Engineer: A glutamate on one helix of the target, a carrier domain-containing protein, sits against a lysine and an arginine of our antibody Fv.

The target sequence is: MSEFTQRELADKLRECAGESEGMDVADEAALDTPFIELGYDSLALLQVTGVIKREYGVELSDDAVVEAETPRLLLKMINTNLPDAA

The starting Fv is: VH: QVQLVQSGAEVKKPGASVKVSCKASGYTFTTYDINWMRQAPGQGLEWMGWIRLYSGKTTYADKFQGRVTFTLDTSISTAYMELSRLRSDDTAVYYCARFKQLSGRLDYWGQGTLVTVSS VL: DVVMTQSPLSLPVTLGQPASISCRSSQSLAVSESINFLHWYLQKPGQSPQLLIYLASKRASGVPDRFSGSGSGTDFTLKISRVEAEDVGVYYCMQNIHGRGTFGQGTKLEIK

Modelled complex:
Amino acid sequence: MSEFTQRELADKLRECAGESEGMDVADEAALDTPFIELGYDSLALLQVTGVIKREYGVELSDDAVVEAETPRLLLKMINTNLPDAA
Amino acid sequence: QVQLVQSGAEVKKPGASVKVSCKASGYTFTTYDINWMRQAPGQGLEWMGWIRLYSGKTTYADKFQGRVTFTLDTSISTAYMELSRLRSDDTAVYYCARFKQLSGRLDYWGQGTLVTVSS
Amino acid sequence: DVVMTQSPLSLPVTLGQPASISCRSSQSLAVSESINFLHWYLQKPGQSPQLLIYLASKRASGVPDRFSGSGSGTDFTLKISRVEAEDVGVYYCMQNIHGRGTFGQGTKLEIK
């Protein structure tokens, strides 16, 4: 896997935690919008990232997940920790 | 480095209003909330509420509902707390603090603003 | 409102000895099995409060490892393994599980 995309994040959030509020997480404007403003709290993010960890083999602690306040931060964290980054 | 710098001490008479400012630097101002707390002399900390800097949404502790207003001026990275109809028991040090929503923590605090309400 | 109760309210401690502060909430603070919205702050004399522990057990940046937090649900503990002079001050637990904060009464730690 060379990159986990914003579209993939938006899709996982919708599947695991429901539709976003205000805007689609895949919109460019959503990248820097806090998750809380998009309708996602810590529980939603822990649930979704649990799925992402299992499906993509990414090593993410619950501690790290609750530090990622925006989609941009979470995508960066996921992509930094993807296996096979070569 | 993250800093929250508050306005100076105020002396007010009962029935007046006070507006305390909290200027943020060292981070993207709109990413995090600002919480407001106060501490009466010799007493513990009391939570007053927060403002979401991205949307402007507010929550006020029930005790202050109807007397407190949180506002912001994003052009100068500044949050404000205004408390109206002041009473002598509103004498306290007022603090702002940066709030990380997902973890619930108040990681950086302003230096405090003493508001004294006396006749 | 969630009521936070600390004990003791006054804690005299001999330098180099352990200290323990209890915090109890009127409702569960758990969001998940591992995440509890309970935080600890220290207010040193003449200073603003500073974050020590967040999410019950996580040390904030720069906090010495002699500080540890534990507990879940409604019962939480802050421990200092070896009290130092710089640890003097008032310790507050705080919850904000539903986006509305409340603080405990505070525990004043003093060197005896």

How do they meet?

Analyst: That is target Glu67, numbering sequentially along each chain. CDR-H3 meets it and nearby hydrophobic residues, CDR-H2 lies by target Thr33 and Glu37, and VL reaches target Leu43, Asp62 and Asp63. All structures and outcomes here are computed predictions, not laboratory measurements.

Engineer: What happens with VH Lys100Ser and Ser103Arg?

Analyst: Lys100 forms a salt bridge with target Glu67, and Ser103 rests against target Val66. The design ranks far worse than the start, with no reliable pose. Losing the bridge or crowding the valine could be responsible.

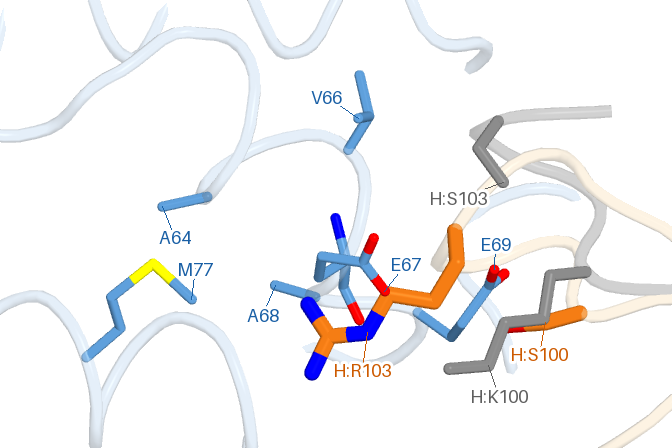
VH Lys100Ser and Ser103Arg are overlaid on the earlier pose near target Val66 and Glu67, with old side chains gray, new ones orange and target residues blue. Throughout, dashed lines are the polar contacts of just the one model drawn; the text goes by what most predictions agree on, which may be fewer bonds.

Engineer: And VH Ser55Thr alone?

Analyst: This CDR-H2 serine hydrogen-bonds to target Glu37. Threonine is predicted to weaken binding greatly, leaving the pose uncertain. It keeps a hydroxyl, so its extra methyl may spoil the fit.

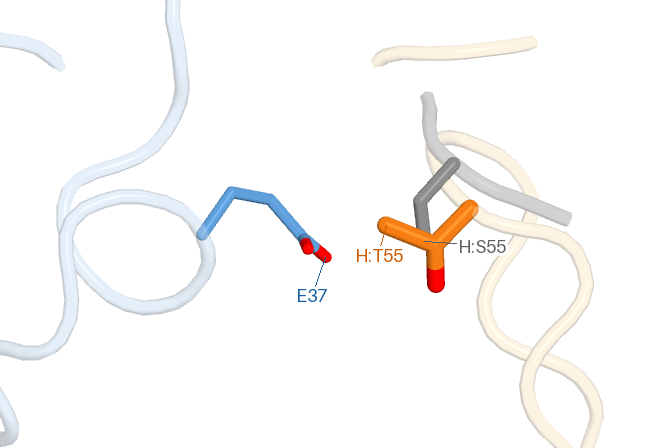
VH Ser55Thr is shown beside target Glu37.

Engineer: What about VH Thr31Glu, Leu53Ala and Lys100Arg?

Analyst: Thr31 grazes target Pro34, Glu69 and Thr70, Leu53 has no consistent contact, and Lys100 pairs with target Glu67. The combination is predicted to be neutral and is not kept. Glu31 brushes target Asp32 and Pro34. Arg100 retains the bridge and hydrogen-bonds to the Glu67 backbone, which apparently adds little or is offset.

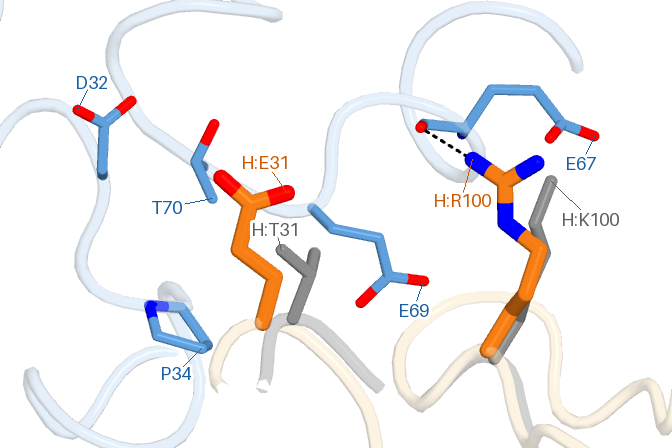
VH Lys100Arg and Thr31Glu appear with target Asp32, Pro34 and Glu67.

Engineer: How do VH Arg52Gln, Gln101His and Ser103Met fare?

Analyst: Arg52 and Gln101 lie against target Ile36, Gln101 has a backbone hydrogen bond with target Glu69, and Ser103 touches target Val66. This design ranks far worse and cannot be placed confidently. Disturbed packing around Ile36 is one possible cause.

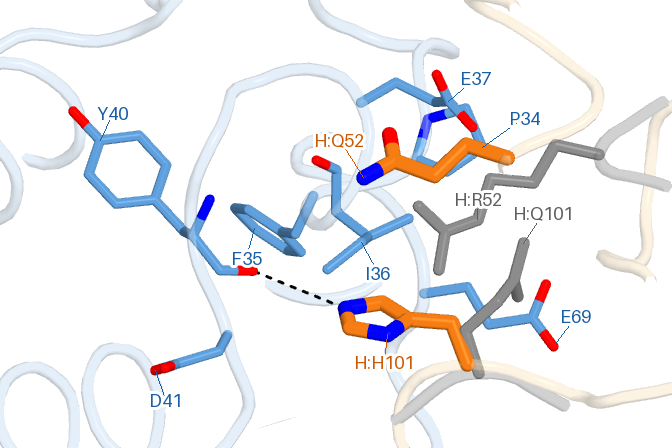
VH Gln101His and Arg52Gln are drawn with target Ile36, Glu37 and Glu69.

Engineer: And VH Arg52Lys with Lys100Asp?

Analyst: The original residues contact target Ile36 and Glu67, respectively. The pair is expected to reduce affinity sharply, and no dependable pose emerges. Aspartate probably repels Glu67, though Lys52 may contribute.

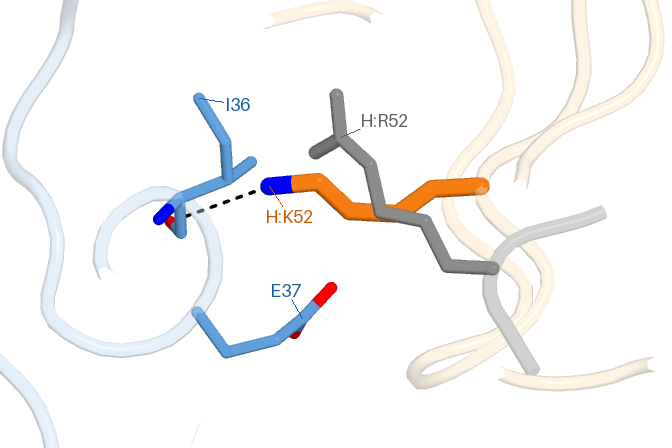
VH Arg52Lys is shown near target Ile36 and Glu37.

Engineer: What of VH Tyr54Phe and Ser55Tyr with VL Ile35Tyr?

Analyst: Tyr54 hydrogen-bonds to target Thr33 and covers it, along with target Pro34 and Glu37. Ser55 bonds to that glutamate, while Ile35 skims target Leu46 and Asp62. The set is predicted to be strongly deleterious, with an unsettled pose. A lost hydroxyl at VH 54 and added bulk elsewhere are both plausible reasons.

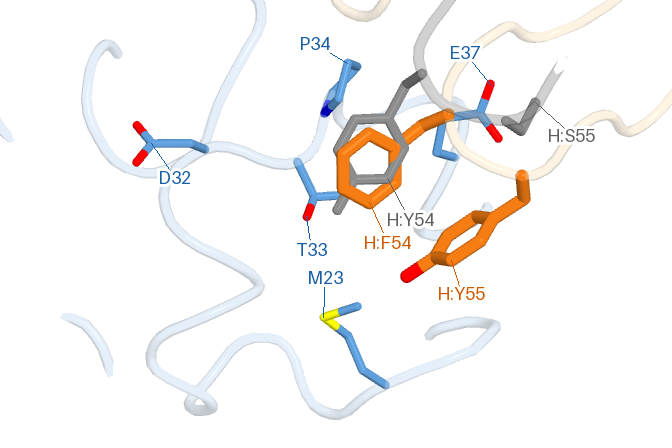
VH Tyr54Phe and Ser55Tyr appear by target Thr33, Pro34 and Glu37.

Engineer: What does VH Ser55Asp do?

Analyst: It replaces the hydroxyl bonded to target Glu37, and the design ranks far worse, without a trustworthy pose. Charge repulsion is plausible, but uncharged threonine also fares badly, suggesting that serine's size and bonding geometry matter.

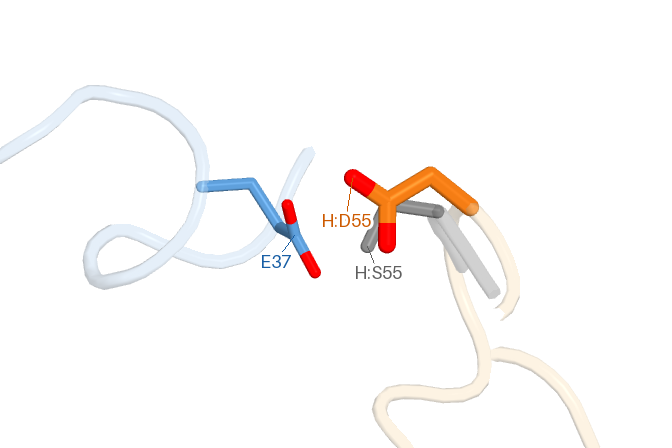
VH Ser55Asp is overlaid on the earlier pose beside target Glu37.

Engineer: What about VH Gln101Ser with Leu102Lys?

Analyst: In CDR-H3, Gln101 rests on target Ile36, and Leu102 sits among target Asp41, Leu45, Val66 and Glu69. Both have backbone hydrogen bonds with Glu69, and Leu102 has another with target Ser42. The pair is predicted to be highly deleterious, with no clear placement. Lysine's charge may suit the partly hydrophobic site poorly, and serine may be too short to reach Ile36.

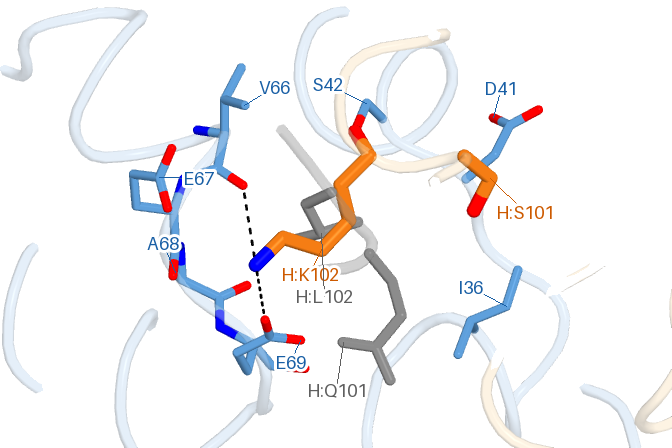
VH Leu102Lys and Gln101Ser are shown with target Ile36, Asp41, Val66 and Glu69.

Engineer: And VH Thr31Glu and Gln101Ile with VL Ser32Leu?

Analyst: Thr31 lightly touches target Pro34, Glu69 and Thr70, Gln101 meets target Ile36 and Glu69, and Ser32 grazes target Leu46. Binding is predicted to weaken greatly, and the new contacts are uncertain. Glu31 also occurs in the neutral design, so suspicion leans toward the other two substitutions.

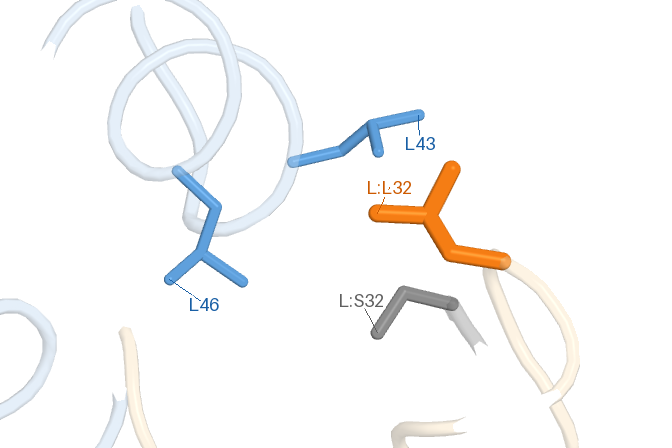
VL Ser32Leu is overlaid on the earlier pose near target Leu43 and Leu46.

Engineer: How about VH Tyr32His, Tyr54Trp and Ser103Asp?

Analyst: Tyr32 leans on target Glu69, Tyr54 on the target's Thr33 patch, and Ser103 on target Val66. This ranks far worse, with no convincing placement. The larger ring may fit poorly, or the acidic surface may repel aspartate.

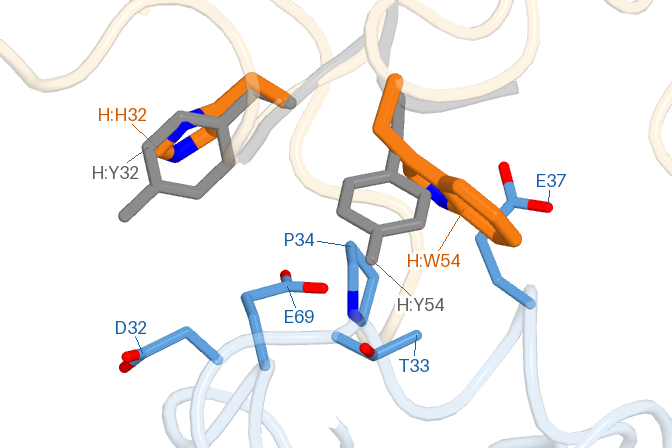
VH Tyr54Trp and Tyr32His are overlaid on the earlier pose near target Thr33, Glu37 and Glu69.

Engineer: What comes of VH Phe99Leu with VL Ile35Leu?

Analyst: Phe99 in CDR-H3 has no stable contact, and Ile35 in CDR-L1 only brushes target Leu46 and Asp62. The design ranks better and becomes the running best. Leu35 now packs against both, although VL Tyr54 loses its hydrogen bond to target Glu67. Leucine's shape may fit this patch more closely, but Leu99 could help indirectly despite staying off the target.

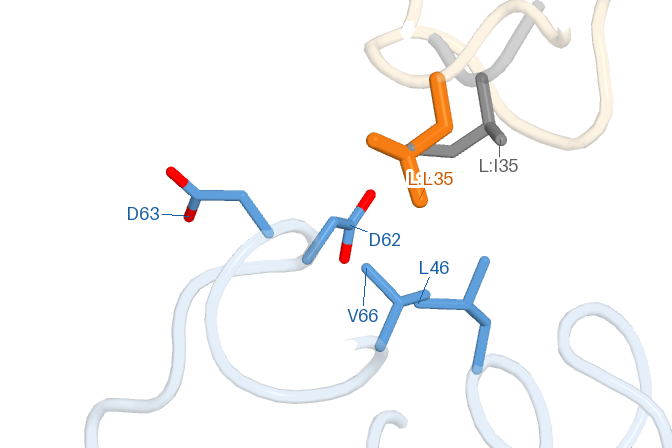
VL Ile35Leu is shown with target Leu46 and Asp62.

Engineer: From there, what about VH Leu102Tyr and Arg105Tyr?

Analyst: Leu102 nestles among target Asp41, Leu45, Val66 and Glu69, while Arg105 bridges to target Glu67. The pair is expected to reduce affinity greatly and gives no reliable pose. Tyrosine may overfill the leucine's space, and it cannot replace arginine's charge.

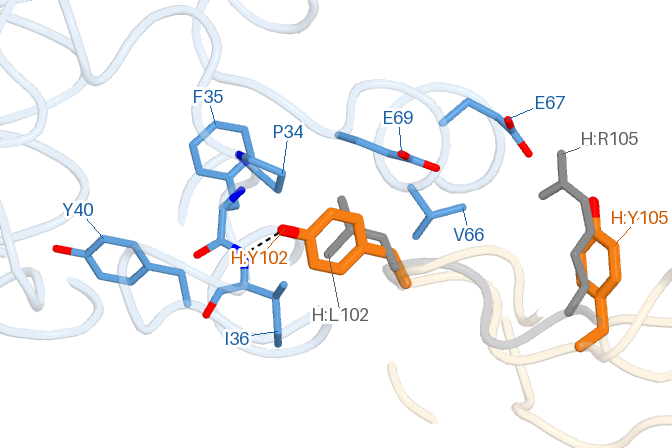
VH Leu102Tyr and Arg105Tyr appear with target Val66, Glu67 and Glu69.

Engineer: And VH Tyr54Arg, Lys100Arg and Gln101Lys?

Analyst: Here Tyr54 contacts target Thr33 and Glu37, Lys100 target Glu67, and Gln101 target Ile36. The design ranks far worse, its pose unresolved. Extra positive charge apparently cannot make up for altered packing, even on an acidic target.

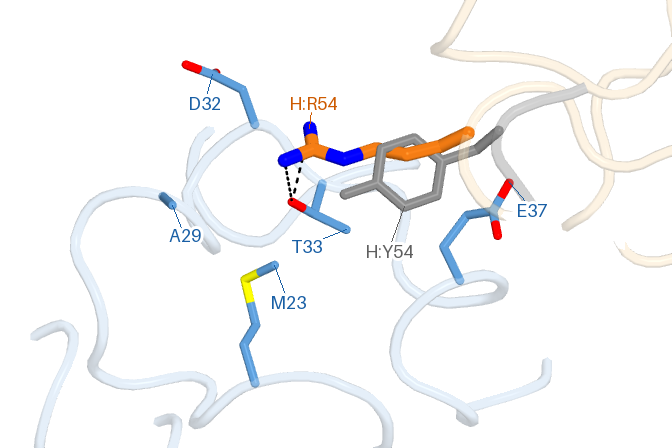
VH Tyr54Arg is drawn near target Asp32, Thr33 and Glu37.

Engineer: What about VH Leu53Ala, Lys100Arg and Arg105Lys?

Analyst: Leu53 lacks a regular contact, while Lys100 and Arg105 both pair with target Glu67. The set is predicted to strengthen binding and is carried forward. Both new basic residues bridge to Glu67, and Arg100 also packs against it and bonds to its backbone. VH Thr31 and Tyr32 gain packing with target Glu69, and VH Arg52 bridges to target Glu37, while VL Ser32, Ser34 and Leu35 lose contacts with target Asp62. Lys105 may make room for Arg100, but the earlier neutral design differs in other ways too, so credit cannot be assigned.

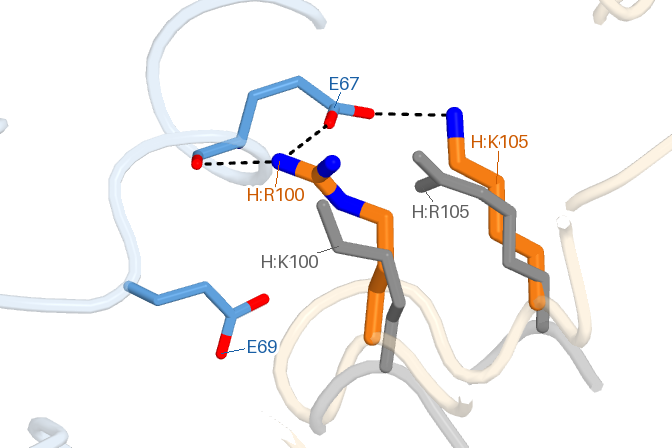
VH Lys100Arg and Arg105Lys are shown with target Glu67 and Glu69.

Engineer: And VH Ser103Tyr with VL Lys58Gly?

Analyst: Ser103 touches target Val66, and Lys58 in CDR-L2 forms a salt bridge with target Asp63. The pair is predicted to be highly deleterious, leaving placement doubtful. Crowding, the missing charge or both could explain it.

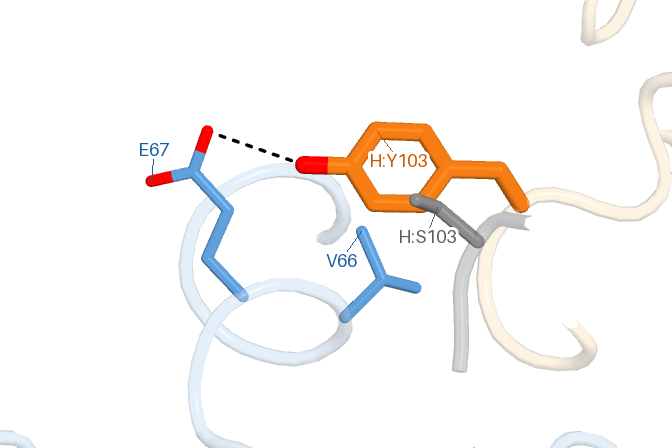
VH Ser103Tyr appears beside target Val66 and Glu67.

Engineer: How does VH Tyr54Ile with VL Lys58Arg fare?

Analyst: Tyr54 bonds to target Thr33 and covers the surrounding patch, while Lys58 pairs with target Asp63. This ranks far worse, with no firm pose. Arginine preserves the charge, making the lost tyrosine the likelier cause, though that is not isolated.

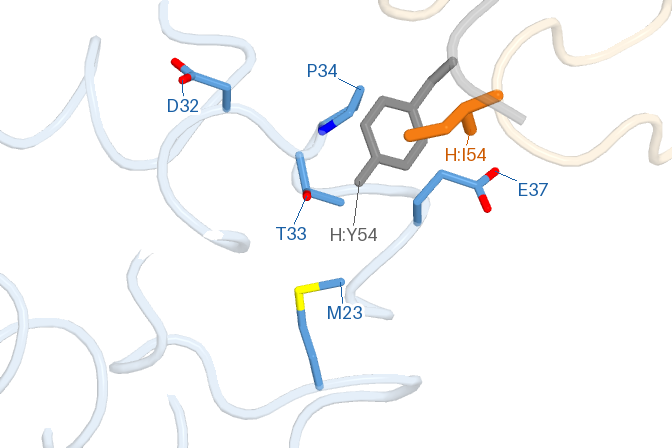
VH Tyr54Ile is drawn with target Thr33, Pro34 and Glu37.

Engineer: What does VH Asp33Ala do?

Analyst: This CDR-H1 aspartate makes no persistent target contact. The substitution is expected to enhance affinity and is kept. Alanine makes none either, VH Arg52 loses packing with target Glu37, and VH Gln101 and Leu102 lose backbone hydrogen bonds with target Glu69. The contacts do not explain the gain, though removing an acid may ease longer-range repulsion.

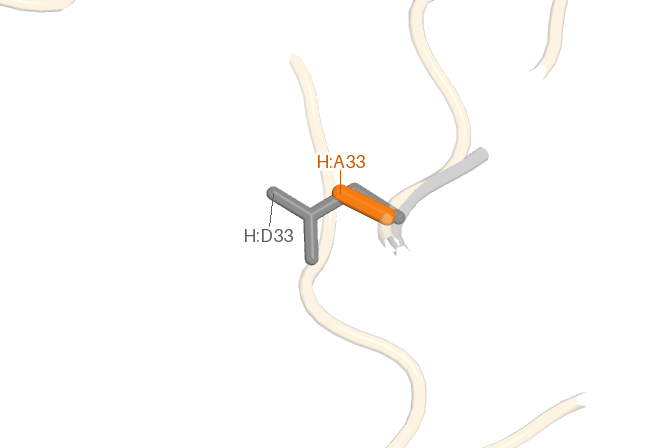
VH Asp33Ala is shown with no target residue close enough to draw.

Engineer: Which design is best overall?

Analyst: The one combining VH Asp33Ala, Leu53Ala, Phe99Leu, Lys100Arg and Arg105Lys with VL Ile35Leu, which ranks far better than the start.

Its sequence is: VH: QVQLVQSGAEVKKPGASVKVSCKASGYTFTTYAINWMRQAPGQGLEWMGWIRAYSGKTTYADKFQGRVTFTLDTSISTAYMELSRLRSDDTAVYYCARLRQLSGKLDYWGQGTLVTVSS VL: DVVMTQSPLSLPVTLGQPASISCRSSQSLAVSESLNFLHWYLQKPGQSPQLLIYLASKRASGVPDRFSGSGSGTDFTLKISRVEAEDVGVYYCMQNIHGRGTFGQGTKLEIK

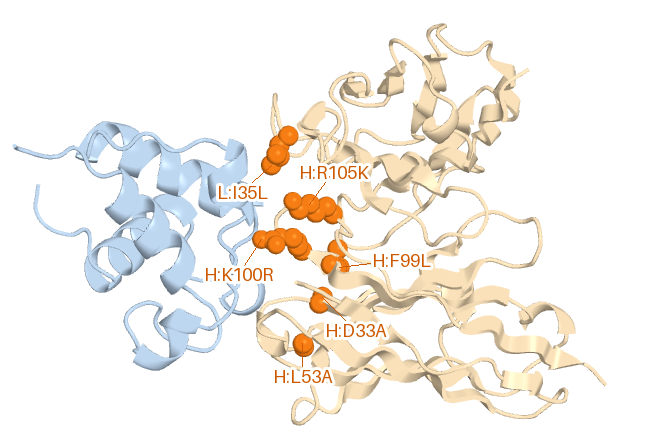
The final complex shows the target in pale blue, the binder in pale orange and side chains changed from the start as orange spheres.

Engineer: What does this target want from a binder?

Analyst: The predictions favor well-placed positive charges: VH Arg100 and Lys105 at target Glu67, VH Arg52 at target Glu37, and VL Lys58 at target Asp63. Aliphatic side chains cover the hydrophobic surface, with VH Leu102 on target Leu45 and Val66, VL Val31 on target Leu43, and VL Leu35 on target Leu46. The favored design also keeps VH Tyr54 over target Thr33, VH Tyr32 against target Glu69, and small VH Ser103 beside target Val66.

The clearest predicted preferences, from single substitutions, are serine over threonine or aspartate at VH 55 and alanine over aspartate at VH 33. Less certainly, because those substitutions come in groups, the predictions argue against removing the charges facing target Glu67, enlarging VH Ser103, or replacing VH Tyr54, Gln101 or Leu102.